# Tuning a minibinder against a Shimia F5/8 type C domain-containing protein

The target is an F5/8 type C domain-containing protein from Shimia.

Target sequence: MVQVKAALFCLMTATPVLAAGSECVTTNATQAFNRETVCTSSHLAPQAGNRYNTHSMSDDDMRTAWCEGVSGNGIGEALAIEWDGAGPLQTLWISNGYAKNSGSFSNNGRIKDVTVALWRAGASDSDYTTFQYQLEDHGVEQPINMPFPQNELRRLVLRIDSVYPGAKWQDTCINEIWTDFGF

Starting binder: MEKEITPEEFKEVVKKYLEFSPEKREKVFKDLIDGLKGEDGLALLVEFKEEHLYGEPEKVKNILMYIKKKYKRKGKLEELREILKKFGLLED

Here is the predicted structure of the unmutated complex.
């Protein structure tokens, strides 16, 4: 008579969480969700009219980008997306790096390997799955397809595990993200 | 290779579209759907039909953005520009 929850040990890896100092932007009510909040773990200080903040990768503007704001190349930095009332996410589209022009692209870091963590709607904070993915080294929009596209999600975290190094700067950037629910 | 629709151009498209009557919005939407053809056009018609006519400005903006991204992924931004110019939503 032992009903053992074998799943008790599946969560022994470190929980992917954004660091203190997170900066967020919220989009309300689309066909796909009641609310979408995108957060990043850090960003570069504004300079020369550039903000490098979370909005800068969510503004449909290839002239702007989010860039992580830690010393070094940003390994361990993350973005998170949280939803209220979302349908099943199909694809996270990413325009990698700071692709304003070829110079900004080559001089700044681009994301290479990532760990993606997914929480289904209703899941507790410890109840998530992960997968690894490798982005291509270009600024043209590219997909990260969800491994279980039938699942409705409340949270996604993308953590930088490795980078394509910049020729001049260590900062690692994302030009644009877009959540695609398959309509 | 394709010329981007800039954020400034897109904002103006949305602004002008929101000033259209429902009847004119329907004509624009029909041409946009027809230009995508096939499964993408049908899915957009089913999912967004009333939202493009009566939805809140933010929802209408998001629908137009989604359509733009469909055109971009298919390499059809020039075709999109021609449709938008036809209705005065972009400058010639």
């Amino acid at each position: 008579m032992v009903q053992v929850k074998a799943a008790l040990f599946c969560l022994m890896t470190a929980t992917p969480v954004l660091a203190a100092g997170s900066e967020c932007v919220t989009t309300n009510a689309t066909q796909a969700f009641n609310r979408e909040t995108v957060c990043t773990s850090s960003h570069l200080a504004p300079q020369a009219g550039n903000r490098y903040n979370t909005h800068s990768m969510s503004d449909d503007d290839m002239r702007t980008a989010w860039c992580e704001g830690v010393s070094g190349n940003g390994i361990g930095e993350a973005l998170a997306i949280e939803w209220d009332g979302a349908g099943p996410l199909q694809t996270l589209w990413i325009s990698n790096g700071y692709a304003k022009n070829s110079g900004s692209f080559s001089n700044n870091g681009r994301i290479k390997d990532v760990t993606v963590a997914l929480w289904r709607a209703g899941a507790s904070d410890s109840d998530y799955t992960t997968f690894q993915y490798q982005l291509e080294d270009h600024g043209v929009e590219q997909p990260i397809n969800m491994p279980f596209p039938q699942n409705e999600l409340r949270r996604l975290v993308l953590r930088i595990d490795s980078v394509y190094p910049g020729a001049k700067w260590q900062d690692t950037c994302i030009n644009e993200i877009w959540t695609d629910f398959g309509f | 290779m394709e010329k981007e629709i800039t954020p400034e151009e897109f904002k103006e498209v949305v602004k002008k579209y929101l000033e259209f009557s429902p009847e004119k919005r329907e004509k624009v939407f029909k041409d946009l759907i027809d230009g995508l053809k096939g499964e993408d056009g049908l899915a957009l018609l089913v999912e967004f039909k009333e939202e493009h006519l009566y939805g809140e400005p933010e929802k209408v903006k998001n629908i137009l953005m989604y359509i733009k991204k469909k055109y971009k992924r298919k390499g059809k931004l020039e075709e999109l520009r021609e449709i938008l110019k036809k209705f005065g939503l972009l400058e010639d």

All structures and shifts in binding here are computed, and none has been checked by measurement.

## Step 1: E8H and K68R

Binder E8 (helix 1) forms a salt bridge with target R63, and binder K68 (helix 4) pairs with target D60. Introducing E8H and K68R sharply lowers the predicted affinity.

The variant has no reliable docking position, so the starting design stays as the parent. Histidine probably forfeits the charge pairing with R63, though the bulkier arginine could also contribute.

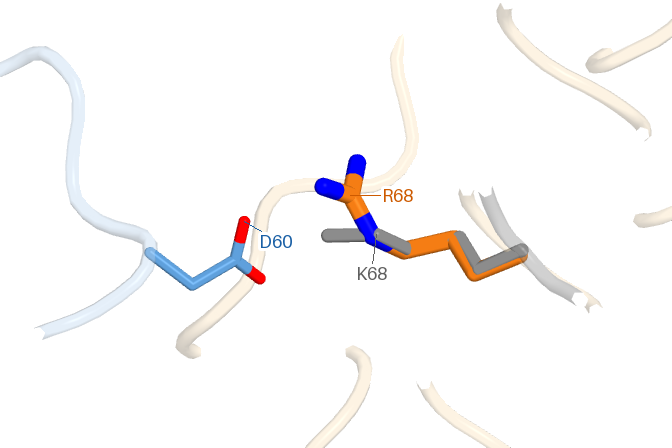
K68R near target D60, overlaid on the parent's pose, with the old side chain gray, the new one orange and target residues blue. Throughout, dashed lines are the polar contacts of just the one model drawn; the text follows the consensus of the predictions, so the two can differ.

## Step 2: E58K

Binder E58, on helix 4, only grazes target T27. Introduced into this binder, E58K is a major setback for predicted binding.

No convincing complex emerges, and the change is dropped. So faint a contact doesn't explain the loss, although reversing the charge might disturb the binder's own electrostatics.

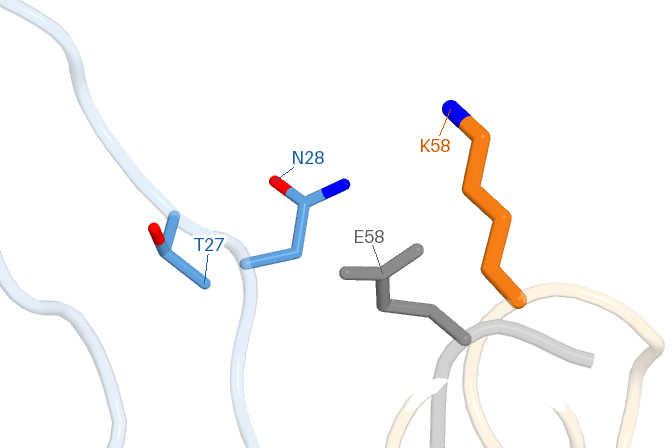
E58K beside target T27 and N28.

## Step 3: E47V, K68Q and K69E

Binder E47 (helix 3) rests against target F183. Binder K68 and K69 pair with target D60, and K69 also lies against target W178. After E47V, K68Q and K69E, the binder is expected to bind far more loosely.

Its placement becomes uncertain, and the parent stands. Replacing the lysines with a neutral and an acidic residue plausibly turns attraction to D60 into repulsion, but the valine's effect can't be separated.

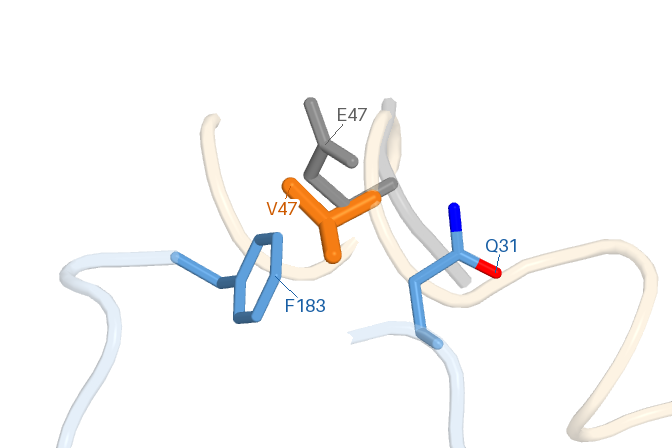
E47V near target Q31 and F183, overlaid on the parent's pose.

## Step 4: Y66M

Binder Y66 (helix 4) touches target W178 and F183, and hydrogen-bonds to target D180 and the F183 backbone. Per the model, Y66M probably enhances recognition of the target.

M66 keeps only the packing against F183, so the contacts alone don't explain the gain. Perhaps a slimmer side chain lets the helix sit more comfortably than a rigid ring does. This variant becomes the parent.

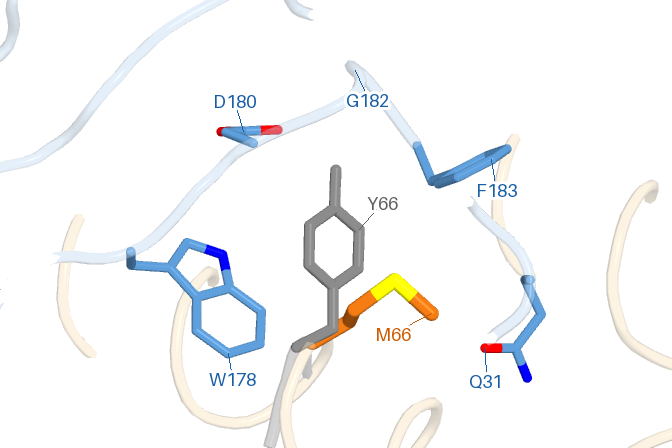
Y66M among target Q31, W178, D180, G182 and F183.

## Step 5: E58K

In this parent, binder E58 just brushes target A29. Introducing E58K again greatly reduces the computed affinity.

The binder finds no dependable position, and E58 stays. The same result in both backgrounds suggests that charge matters here despite so little direct contact.

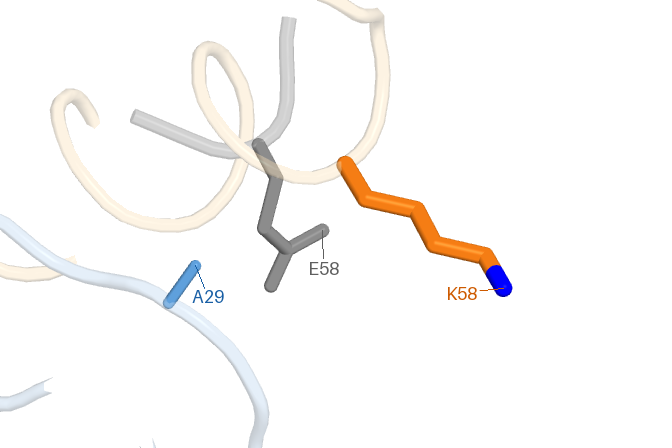
E58K beside target A29.

## Step 6: E4K, F48L and R73I

Binder E4, in a loop, skims target M62, while binder F48 (helix 3) sits against target Q31 and F183. Binder R73 (helix 4) leans on target W93 and forms salt bridges with target E141 and D180. Introduced together, E4K, F48L and R73I are a large setback for modelled binding.

No clear binding mode remains, and the set is discarded. Isoleucine cannot pair with those acids, making R73I a reasonable but unproven suspect.

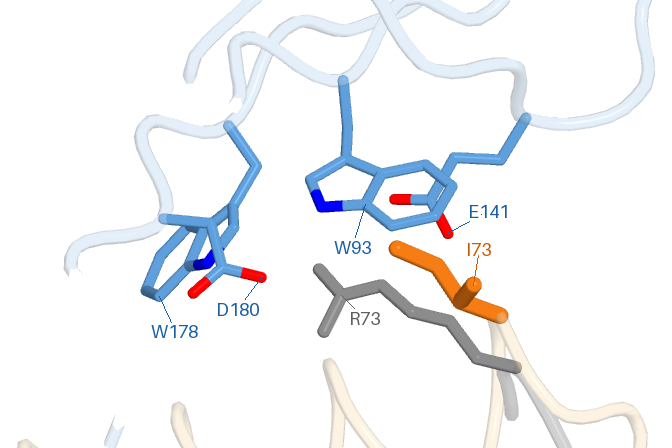
R73I near target W93, E141, W178 and D180, overlaid on the parent's pose.

## Step 7: K68D and K69Q

These binder lysines engage target D60, with K69 also contacting target W178. After K68D and K69Q, the binder is predicted to hold on much more weakly.

The complex is unresolved, and the lysines stay. As in step 3, the likely trouble is that an acid now faces D60 where positive charge used to be.

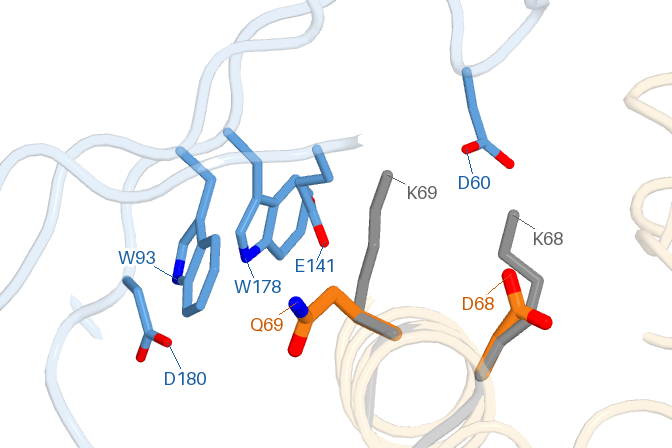
K68D and K69Q with target D60, W93, E141, W178 and D180, overlaid on the parent's pose.

## Step 8: E8L and K70G

Binder E8 pairs with target R63, and binder K70 (helix 4) hydrogen-bonds to the backbone of target F183. Per the model, E8L with K70G probably impairs recognition severely.

No trustworthy arrangement appears, so neither is kept. Neither new residue can supply those polar side-chain contacts, and glycine may also loosen the helix.

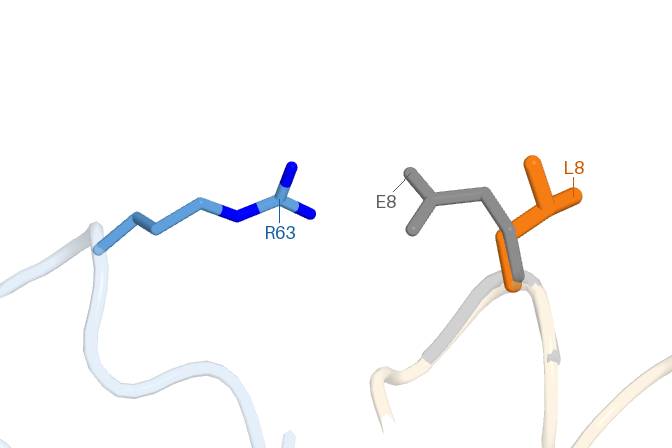
E8L near target R63, overlaid on the parent's pose.

## Step 9: E4W, P7H and R73N

Binder E4 lightly touches target M62, binder P7 (helix 1) nestles against target D61, and binder R73 engages target W93, E141 and D180. Introducing E4W, P7H and R73N cuts the predicted affinity steeply.

Docking is uncertain, and the parent is unchanged. Short, neutral asparagine cannot replace the arginine's salt bridges, though the larger residues at binder positions 4 and 7 may also interfere.

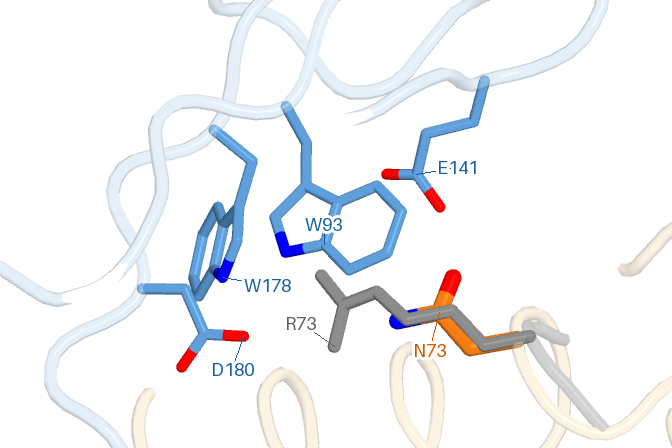
R73N near target W93, E141, W178 and D180, overlaid on the parent's pose.

## Step 10: E51D, N62D and M65L

Binder E51 (helix 3) and N62 (helix 4) hydrogen-bond to target Q31, and N62 also touches target T30. Binder M65 (helix 4) lies against target D60 and W178. Introduced as a set, E51D, N62D and M65L are a serious setback for computed binding.

The variant cannot be placed reliably and is dropped. Shorter reach at 51, a lost hydrogen-bond donor at 62 or branching at 65 could each be responsible.

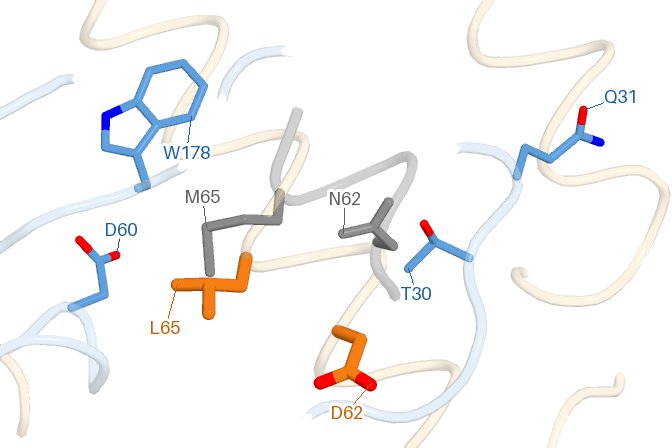
M65L and N62D with target T30, Q31, D60 and W178.

## Step 11: K69R

Binder K69 pairs with target D60 while resting on target W178. After K69R, the binder is expected to bind much more loosely.

No settled complex is found, so lysine stays. Because arginine keeps the charge, this lone change suggests that shape matters too: its broad, flat tip may not fit beside W178.

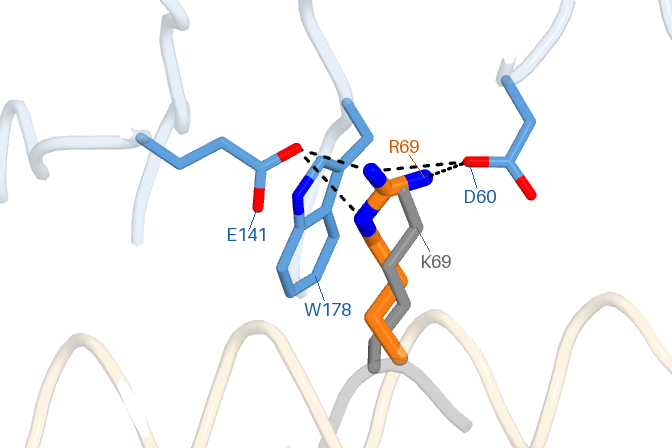
K69R among target D60, E141 and W178.

## Step 12: K70R

Binder K70 donates a hydrogen bond to the backbone of target F183. Per the model, K70R probably does major harm to recognition.

The bound position is unclear, and K70 is retained. Arginine can also donate hydrogen bonds, so the problem may be reach or geometry.

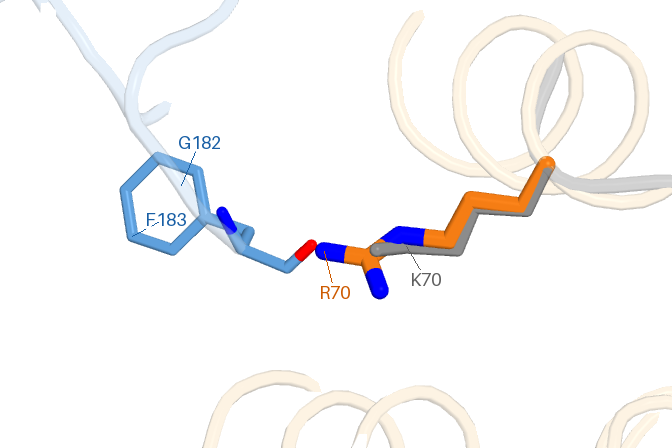
K70R near target G182 and F183, overlaid on the parent's pose.

## Step 13: L44R, F48L and N62S

Binder L44 (helix 3) has no lasting contact with the target. Binder F48 touches target Q31 and F183, and binder N62 meets target T30 and hydrogen-bonds to Q31. Introducing L44R, F48L and N62S raises the predicted affinity.

R44 now hydrogen-bonds to the backbone of target F181 and lies along target G182 and F183, while the smaller L48 and S62 preserve their predecessors' contacts. The added grip is a plausible cause, though no variant isolates it. F48L, also present in step 6, is evidently tolerable in this company. All three changes carry forward.

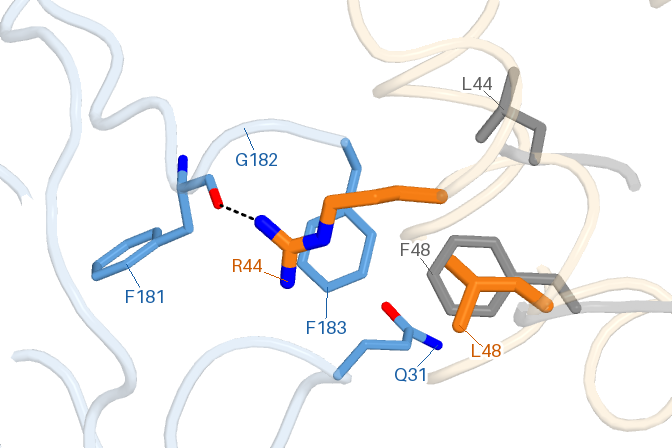
F48L and L44R with target Q31, F181, G182 and F183.

## Step 14: M65Q and K72E

Binder M65 contacts target D60 and W178, while binder K72 (helix 4) scarcely reaches target M62. Introduced into this parent, M65Q and K72E are a heavy setback for predicted binding.

No credible docking results, and both are discarded. Polar glutamine may suit the tryptophan less well than methionine does, and glutamate adds negative charge near an acidic surface.

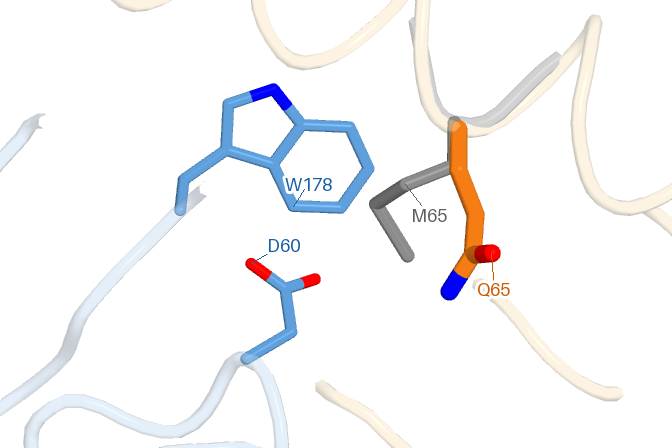
M65Q near target D60 and W178, overlaid on the parent's pose.

## Step 15: G35A and M66T

Binder G35 (helix 2) makes no consistent target contact, and binder M66 rests on target F183. After G35A and M66T, the binder is predicted to bind tighter.

T66 still touches F183 and adds a hydrogen bond to target Q31, consistent with this position preferring something smaller than tyrosine. A35 gains no stable contact but may steady its helix. Either could contribute, and both are kept.

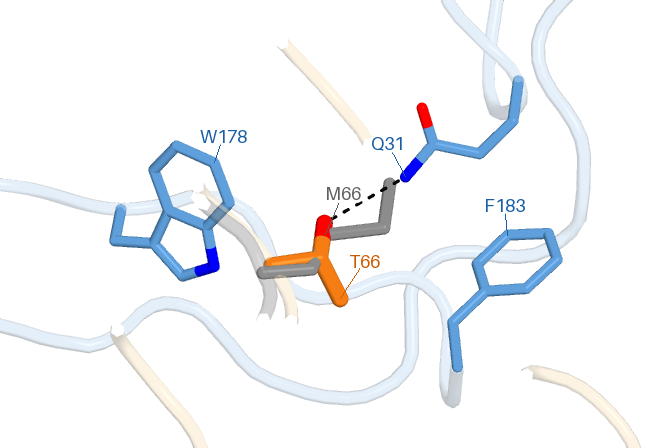
M66T among target Q31, W178 and F183.

## What this target wants

The best design carries G35A, L44R, F48L, N62S and Y66T. It docks confidently in the model and is predicted to bind far better than the starting design.

Final binder: MEKEITPEEFKEVVKKYLEFSPEKREKVFKDLIDALKGEDGLARLVELKEEHLYGEPEKVKSILMTIKKKYKRKGKLEELREILKKFGLLED

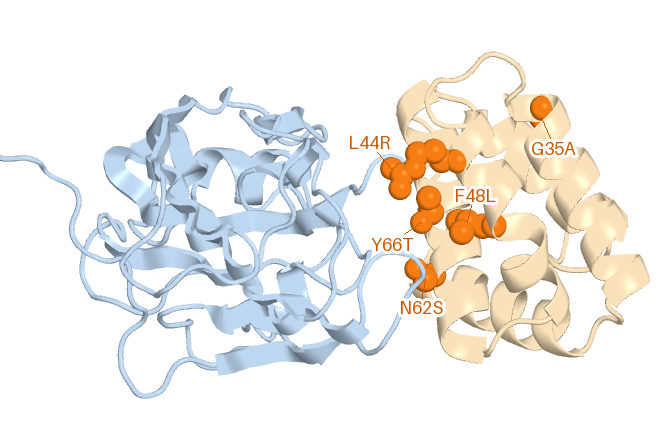
The final complex, with the target pale blue, the binder pale orange and side chains that differ from the start as orange spheres.

The predictions favor a positively charged helix 4: binder K68 and K69 against target D60, R73 against target W93, E141 and D180, and K70 at the target's F183 backbone. At binder positions 69 and 70, even arginine is a poor substitute for lysine. On helix 1, the favored designs keep P7 against target D61 and E8 paired with target R63.

Around the target's aromatics, they favor binder M65 on W178, and binder L48 and a compact T66 on F183. Binder S62 and T66 offer small hydrogen-bonding side chains to target Q31, while the long R44 reaches the target's F181 backbone.

They disfavor lysine at binder position 58, and combinations that remove salt bridges or replace M65. Most of these preferences come from grouped changes, so the evidence is cleanest for Y66M, E58K, K69R and K70R, each tried alone.